The surface covered by the binder was a patch of β-strands and loops, with a helix at its edge, where exposed aromatic rings lay among lysines, glutamates and many asparagines. It belonged to an OB-fold nucleic acid binding domain-containing protein from Flavobacterium, and the binder was a nanobody. All structures and binding outcomes described here were computed predictions, not measurements.

Target sequence: MKNVFFLLIMLTALKSFSQDTIPTSRAKEFIGKEVWVRGTVASVKQATAENNVAYINVDKSFPDNVFTVVINTKYAQRLKLNLAAAKGKKILVKGKITVEKNNGQTPQIFNPTQIQIK

Starting nanobody: QVQLVESGGGLVQPGGSLRLSCAASGFTFSEYFMSWVRQAPGEGFEWVSSITSSGYTYDGDSAKGRFTTSRDDAKNTLYLQMSNLQPEDTGVYYCATSTYSYYQDAKDSWGQGTQVTVSS

Computed backbone of the complex, before any changes:
């Protein structure tokens, strides 16, 4: 009984960890802010090895892009992210939201401080 | 058409310093993140650093504590200030960006590179 109650508290704490996350539809409201963003991976596009970046579109992809994670592939490898299998999985990401013309001014996080793809 | 032209490379002794420049044209430089990438002889490309349009920098492992990336949007120029250079920093240094396409394909733009040689 005591151990089951403690396990339930731990599960509740894990859900509460995401309490200040925003959906991708609100990302443009937080440009310049460090926030947690939640969604589902819609597509992953990788640049050539020479550029060393990947674009992870969340919830929607071209032409309806709403939020993108831009990540150097070497950084993603250090984080042990499986980008090839990411499409359709849930993503939770923390970082500063910026806009760059590289991605059509779609709100983005470059090299997030926290990222989970499950 | 996007053009990127690196300059400022040369021969320097260990412990020395160089400042690399990258002149950009053919796009709205101030709205793009930019990267420095290098290639040592016989090696693959290594990401050195990146800088966002708002000036936030991200450093690769080789750059931390020794290299500073900056941009001058009025001059359409990207800079890499390198200090405490060591022989393992020898290589060709490229400035680069990727651009969004209609189909979300990344499209790479690179300069011709500038040679940095660190030797006694």
């Amino acid at each position: 009984m005591k151990n089951v109650f403690f396990l339930l508290i731990m599960l509740t704490a894990l859900k509460s960890f995401s309490q200040d996350t925003i959906p991708t539809s609100r990302a443009k409201e937080f440009i310049g802010k460090e926030v947690w963003v939640r969604g589902t991976v819609a597509s992953v596009k990788q640049a050539t090895a020479e550029n060393n970046v990947a674009y992870i579109n969340v919830d929607k992809s071209f032409p309806d892009n709403v939020f993108t994670v831009v990540i150097n592939t070497k950084y993603a490898q250090r984080l042990k992210l499986n980008l090839a299998a990411a499409k359709g999985k849930k993503i939770l990401v923390k970082g500063k939201i910026t806009v760059e013309k590289n991605n059509g001014q779609t709100p983005q996080i470059f090299n997030p401080t926290q990222i989970q793809i499950k | 058409q996007v053009q990127l032209v690196e300059s400022g490379g040369g021969l320097v002794q260990p412990g020395g310093s160089l400042r690399l420049s990258c002149a950009a044209s053919g796009f709205t430089f101030s709205e793009y993140f930019m990267s420095w990438v290098r290639q040592a002889p016989g090696e693959g490309f290594e990401w050195v650093s990146s800088i966002t349009s708002s000036g936030y920098t991200y450093d690769g492992d080789s750059a931390k504590g020794r290299f500073t990336t900056s941009r001058d949007d009025a001059k359409n120029t990207l800079y890499l200030q390198m200090s405490n250079l060591q022989p393992e920093d020898t290589g060709v240094y490229y400035c680069a960006t990727s651009t969004y396409s209609y189909y979300q394909d990344a499209k790479d733009s690179w300069g011709q590179g500038t040679q940095v040689t660190v030797s006694s």

Numbering runs sequentially along each chain, not by an antibody scheme. At the outset, CDR1 lay along the target loop from Glu100 to Asn102, CDR2 covered target Lys96 and Phe110, and CDR3 reached target Asn51, Phe62 and Asn102. Each variant was made from the running best, initially this nanobody, and its changes were kept only if the prediction improved.

The first variant combined E31N and S98H. Binder Glu31 had formed a salt bridge and a backbone hydrogen bond with target Lys101, while Ser98 had hydrogen-bonded to target Asn51 and Asn102. The pair was predicted to bind worse. The nanobody could not be placed reliably, so the loss of charge pairing was only a plausible cause.

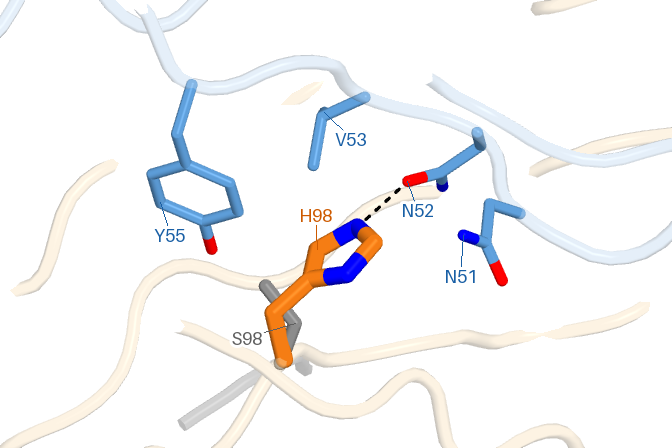
S98H near target Asn51, Asn52, Val53 and Tyr55, with the old side chain gray, the new one orange and target residues blue. Each close-up shows one of several predicted models, with close polar atoms joined by dashes; only those that persist from model to model count as bonds in the text.

Next came Y32F, T99V and D108R. Binder Tyr32 had rested against target Lys101 and Asn102, Thr99 had grazed the latter, and Asp108 had hydrogen-bonded to target Thr48 near the like charge of Glu50. The predicted effect was strongly negative, and no dependable complex emerged. Arginine might have relieved the repulsion, but its bulk or the loss of two hydroxyls may have cost more.

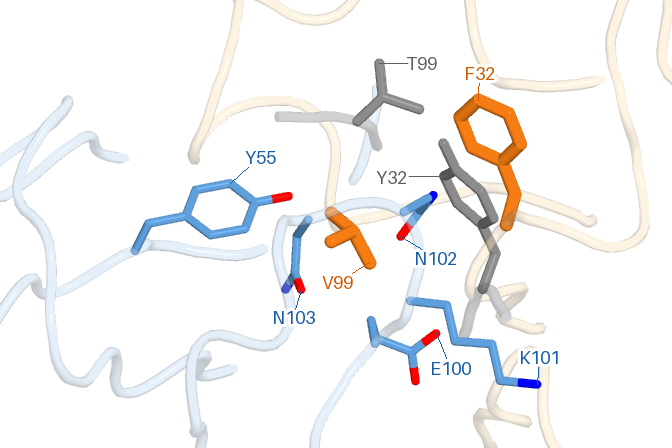
Y32F and T99V beside target Tyr55, Glu100, Lys101 and Asn102.

Y56H and A106W altered a tyrosine lying against target Lys96 and an alanine with no regular partner. This variant was computed to be unfavorable. Its placement was uncertain, though histidine would offer the lysine less surface, and tryptophan may have been hard to accommodate.

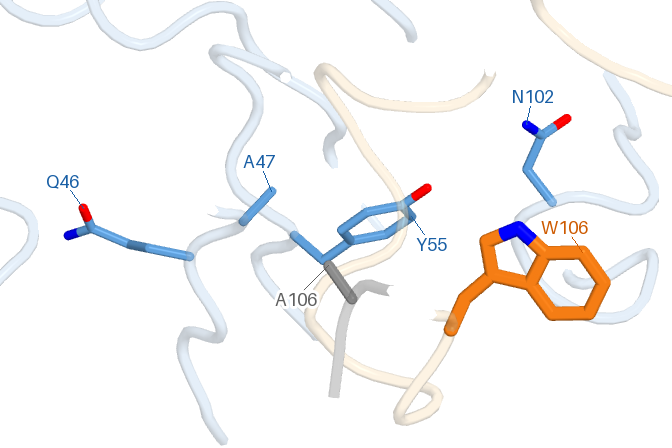
A106W, laid onto the earlier design's pose, near target Gln46, Ala47 and Tyr55.

S50R, Y56R and Y100W replaced residues that had met target Phe110, Lys96 and the backbone of Asn102, respectively. Binding was predicted to be far worse, with no settled geometry. Two long cations close to a target lysine were a likely liability, although the larger ring in CDR3 could have contributed.

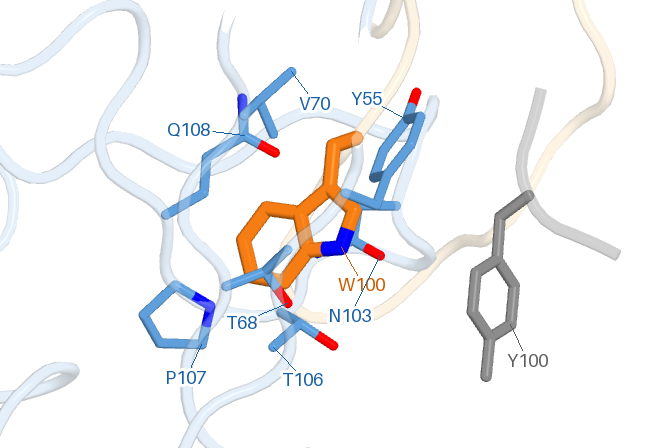
Y100W, laid onto the earlier design's pose, near target Tyr55, Val70, Asn103 and Gln108.

F33M was then paired with S98H. Binder Phe33 had touched target Glu100 and Phe110, and Ser98 had bonded to target Asn51 and Asn102. The variant was predicted to bind far better and became the running best. Met33 preserved the old contacts, while His98 lay against target Val53 and made backbone hydrogen bonds with target Tyr55 and Asn102. Binder Thr52, Thr99 and Tyr100 also gained packing. A flexible methionine and a fuller side chain at 98 may have let the loops seat more closely. Since S98H had also appeared in the first variant, either E31N had masked its value or the gain depended on Met33.

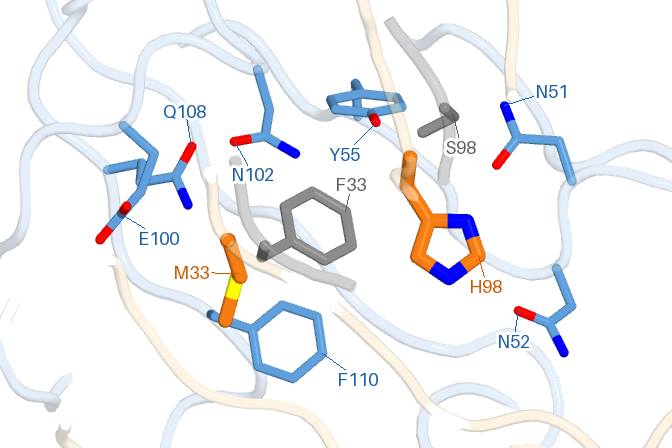
F33M and S98H among target Asn51, Tyr55, Glu100, Asn102 and Phe110.

On this background, E31N and M33L changed the salt-bridge partner of target Lys101 and the methionine touching target Glu100 and Phe110. The result was computed to be highly unfavorable, and the complex was poorly defined. A second setback involving E31N suggested that the charge mattered, though branched leucine may also have fitted poorly.

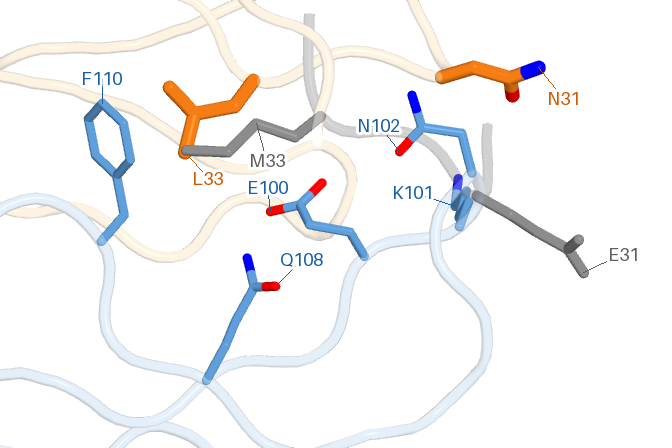
M33L and E31N beside target Glu100, Lys101 and Phe110.

Y58L and Y100E removed two rings. Binder Tyr58 had leaned on target Phe110, and Tyr100 had contacted target Lys45 and Tyr55 while bonding to Asn57 and Asn102. The predicted effect was large and negative. No trustworthy arrangement was found, and lost aromatic packing in two loops was a reasonable explanation.

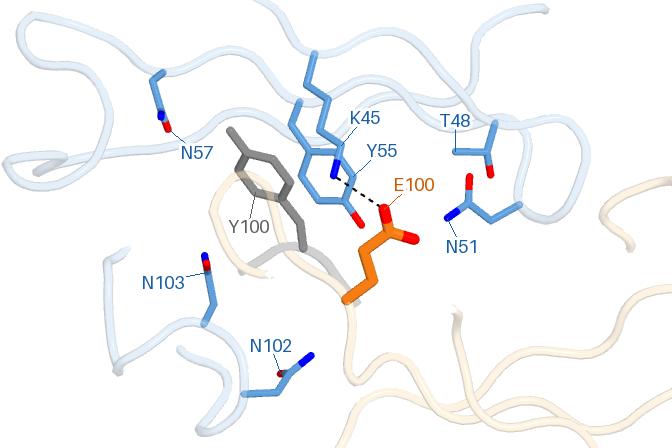
Y100E near target Lys45, Tyr55, Asn57 and Asn102.

Within CDR2, T52E, Y56S and Y58K replaced the residues lying against target Glu100, Lys96 and Phe110, respectively. This variant was predicted to bind much worse. The nanobody shifted, with Glu52 close to the like charge of target Glu100 and Ser56 scarcely reaching target Lys96. Lys58 bonded to the target backbone at Phe110 and Asn111, and CDR3 found some new contacts, but these apparently did not repay the repulsion and the missing rings.

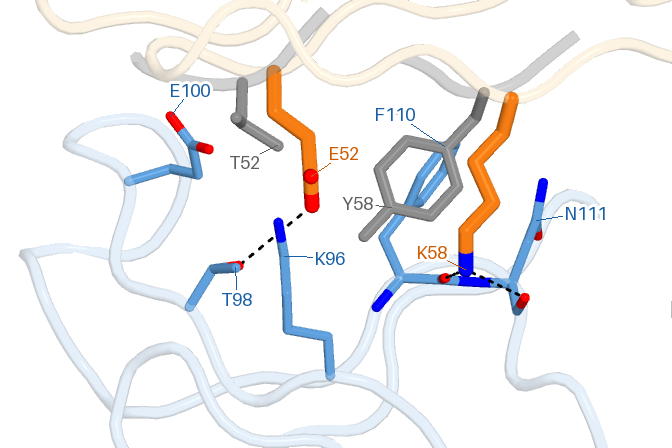
Y58K and T52E near target Lys96, Glu100, Phe110 and Asn111.

S53D, T97S and Y103R followed. Binder Ser53 had hydrogen-bonded to target Glu100, Thr97 to target Asn102, and Tyr103 had touched target Phe62. The combination was computed to be very unfavorable, leaving its contacts unresolved. An acid replacing a hydrogen-bond donor beside a glutamate was one probable cause.

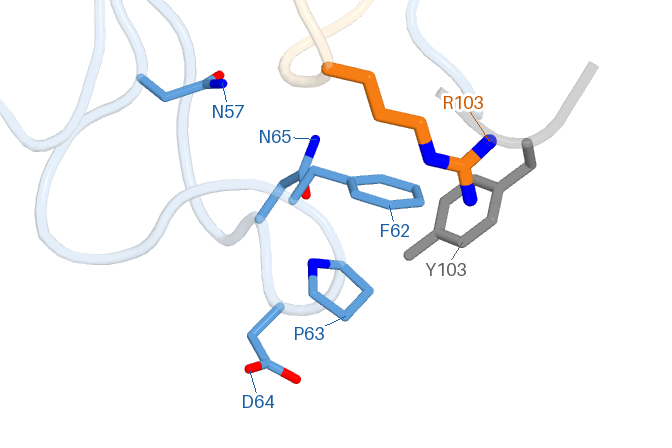
Y103R, laid onto the earlier design's pose, near target Asn57, Phe62 and Asn65.

Y56P and H98I exchanged the ring against target Lys96 and the histidine that met target Val53, Tyr55 and Asn102. Predicted binding was far worse, and no clear binding mode appeared. Proline may have distorted CDR2, while β-branched isoleucine may have suited the partly polar histidine site poorly.

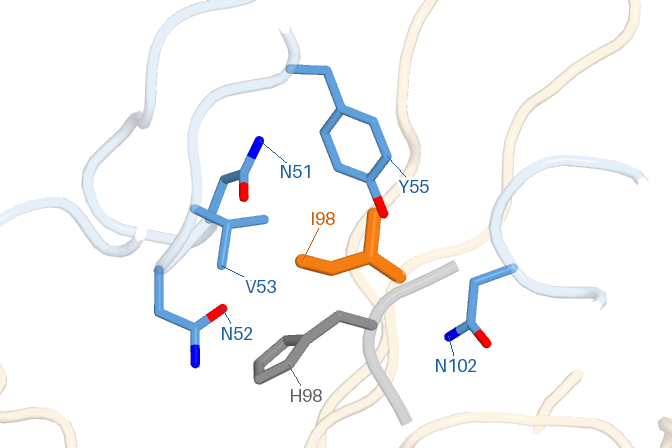
H98I among target Asn51, Asn52, Val53, Tyr55 and Asn102.

T52S and Y102E changed a threonine touching target Glu100 and a tyrosine touching target Phe62. The predicted effect was positive, and both entered the running best. Binder Ser52 only brushed target Thr98 and Glu100, binder Glu102 still lay against target Phe62, and binder Asp108 lost a hydrogen bond to target Asn51. These contacts did not explain the gain.

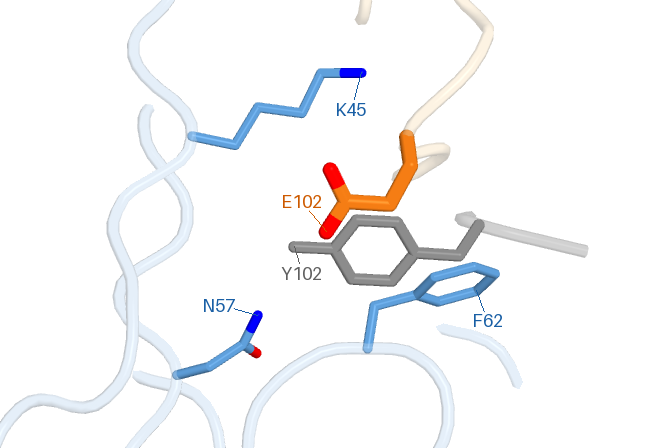
Y102E near target Lys45, Asn57 and Phe62, with the old binder laid onto the new pose.

Y58G and K107G removed the ring against target Phe110 and a lysine with no lasting target contact. The variant was predicted to bind far worse and could not be positioned with confidence. Lost ring packing was the simplest interpretation, although two glycines could also have loosened the loops.

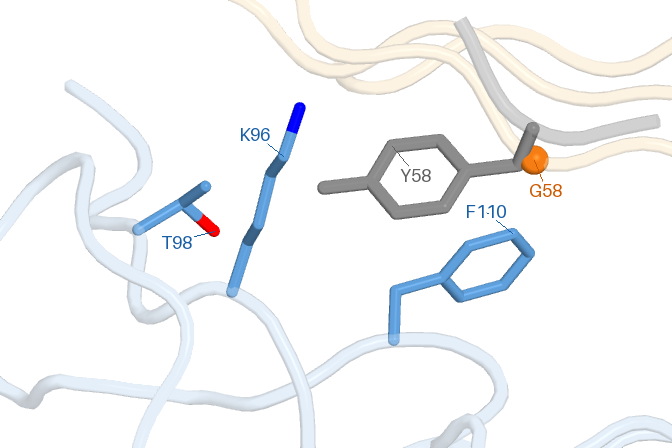
Y58G near target Lys96, Thr98 and Phe110.

Y56P was next combined with E102D. Binder Tyr56 by now covered target Lys96 and Thr98, and binder Glu102 reached target Phe62. The pair was computed to be unfavorable. Both replacements made only glancing contact, and binder Met33 and His98 lost backbone hydrogen bonds to target Glu100 and Tyr55. New bonds from binder Ser52 and Ser53 seemingly could not make up for the shorter reach.

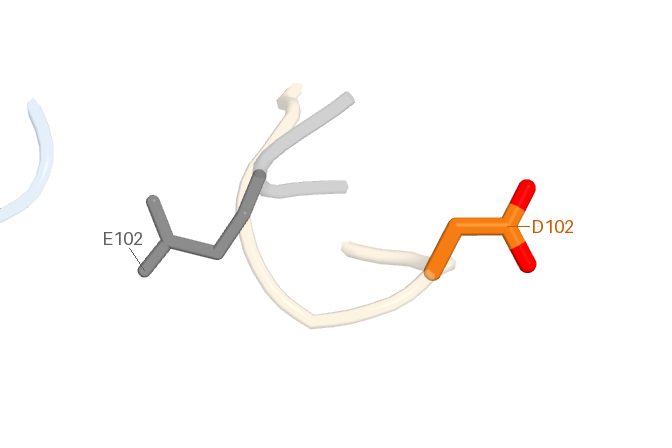
E102D, with the old binder laid onto the new pose and no target residue close enough to be drawn.

Y56Q and A106I altered the same tyrosine over target Lys96 and Thr98, along with the unengaged alanine. Binding was predicted to be worse. Gln56 hydrogen-bonded to target Lys96, and Ile106 settled against target Lys45, Gln46, Ala47 and Tyr55, but binder His98 lost its backbone bond to that tyrosine. The added contacts may have been worth less than the ring and bond given up.

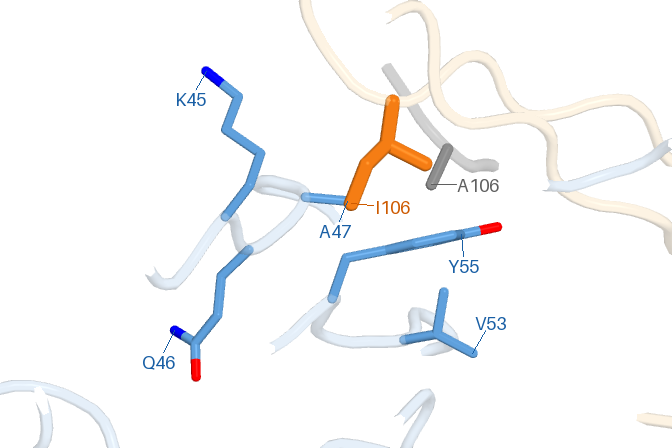
A106I beside target Lys45, Gln46, Ala47 and Tyr55.

Y32Q, Y56Q and K107Q placed glutamine at three sites. Binder Tyr32 had contacted target Lys101 and Asn102, Tyr56 had covered target Lys96 and Thr98, and Lys107 had no consistent partner. The predicted effect was strongly negative. Without a reliable structure, the likeliest reading was that flexible amides could not stand in for two broad rings.

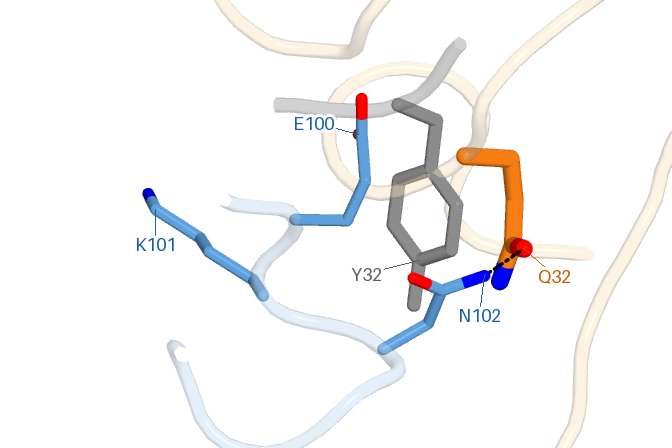
Y32Q beside target Glu100, Lys101 and Asn102.

T97F, Y100N and A106I all fell in CDR3. Binder Thr97 had hardly reached target Asn102, and Ala106 had been unengaged. Tyr100 had lain against target Lys45, Tyr55 and Asn103, with hydrogen bonds to Tyr55, Asn57 and Asn102. The variant was predicted to bind better and became the running best. Binder Asn100 kept the backbone bonds and added a hydrogen bond to target Asn103, whereas Phe97 and Ile106 made little or no contact. Binder Ser101 and Glu102 now bonded to target Lys45 and Asn57, and binder Tyr103 reached target Asn103, although Met33 lost a backbone bond to target Glu100. The smaller residue at 100 may have let its neighbors take over the tyrosine's partners, but no single change could be credited.

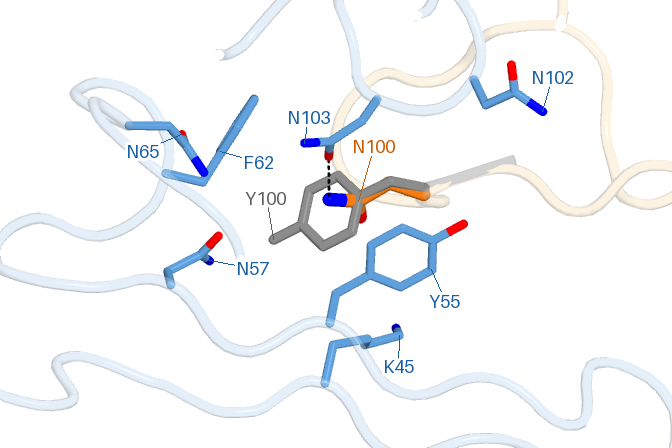
Y100N among target Lys45, Tyr55, Asn57, Asn102 and Asn103.

Y32M came with Y103F. Binder Tyr32 had rested on target Lys101 and Asn102, while Tyr103 had nestled among target Phe62, Asn65, Asn103 and Gly104 and hydrogen-bonded to Thr106. The changes were computed to be highly unfavorable, and the docking was uncertain. Phenylalanine lacks the hydroxyl that presumably made that bond, though the lost CDR1 ring could equally have been responsible.

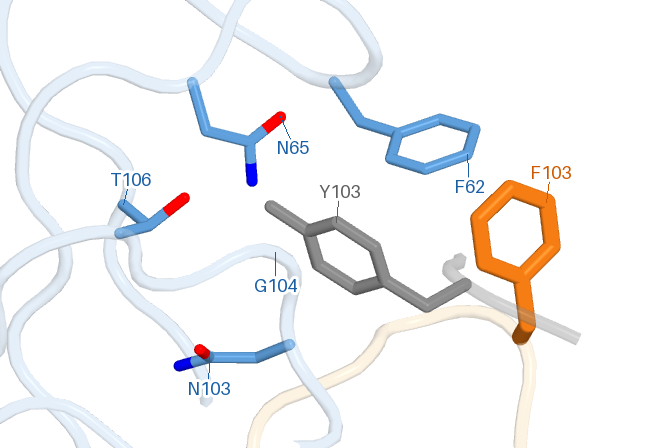
Y103F among target Phe62, Asn65, Asn103, Gly104 and Thr106.

Y32D, E102L and Y103K changed those same tyrosines and the glutamate that met target Asn57 and Phe62. This variant was predicted to bind much worse. Asp32 held target Asn102 but not Lys101, Leu102 and Lys103 only skimmed target Phe62, and binder His98 and Ser101 lost bonds to target Tyr55 and Lys45. The fit of CDR3 appeared to depend on both its ring packing and its polar network.

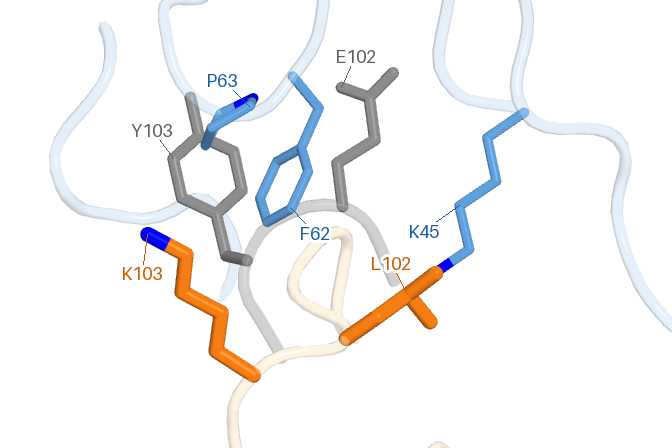
Y103K and E102L near target Lys45, Phe62 and Pro63, with the old binder laid onto the new pose.

S50Y and Y56E replaced residues touching target Phe110 and Lys96, respectively. The predicted effect was negative. Tyr50 contacted target Val53 and Phe110 and bonded to Asn72, and Glu56 formed a salt bridge with target Lys96. However, binder Trp47 left target Asn72, Phe110 and Asn111 for Asn52. The new tyrosine probably displaced this framework tryptophan, and an exposed salt bridge may have been a poor trade for a ring.

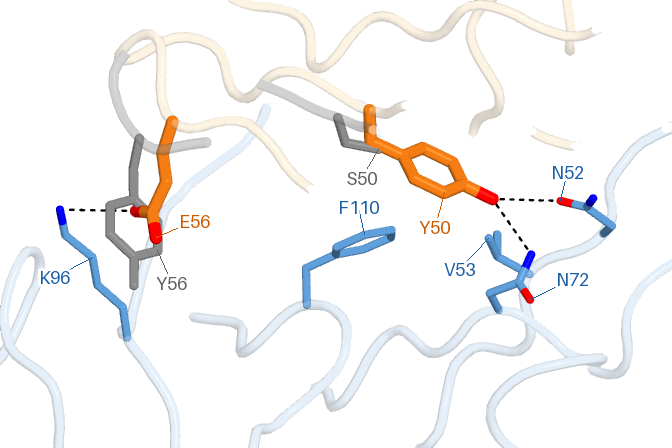
S50Y and Y56E near target Val53, Asn72, Lys96 and Phe110.

The best design overall carried F33M, T52S, T97F, S98H, Y100N, Y102E and A106I. It was predicted to bind far better than the starting nanobody, with a confidently modelled interface.

Final nanobody: QVQLVESGGGLVQPGGSLRLSCAASGFTFSEYMMSWVRQAPGEGFEWVSSISSSGYTYDGDSAKGRFTTSRDDAKNTLYLQMSNLQPEDTGVYYCAFHTNSEYQDIKDSWGQGTQVTVSS

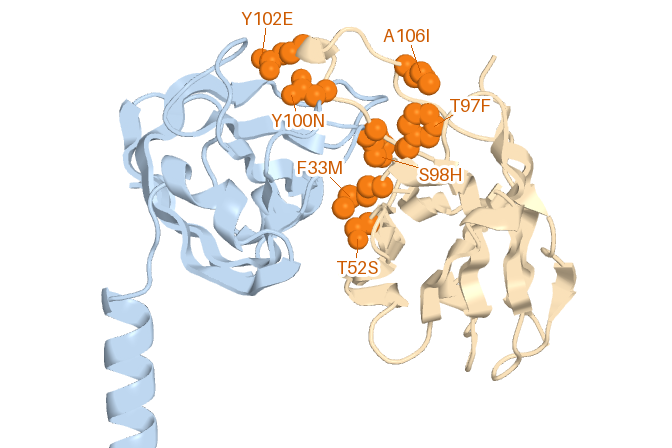
The whole final complex, with the target pale blue, the binder pale orange and side chains that differ from the start as orange spheres.

Because changes always came in groups, the preferences of single positions remained inferences. The predictions favored keeping binder tyrosines at 32 against target Lys101 and Asn102, at 56 against target Lys96, at 58 against target Phe110, and at 103 between target Phe62 and Thr106. They also favored an acid at 31 for target Lys101, methionine at 33, small hydroxyl residues at 52 and 53 beside target Glu100, and a small residue at 50 that left room for binder Trp47. In CDR3, the preferred set was histidine at 98 by target Val53 and Tyr55, followed by asparagine, serine and glutamate at 100 to 102, bonding to target Asn103, Lys45 and Asn57.

The predictions disfavored acids facing target Glu100, new arginines or lysines at the interface, and proline or glycine in place of the CDR2 tyrosines. Variants that gained a hydrogen bond or salt bridge while giving up the ring at 32, 56 or 58 were still predicted to bind worse.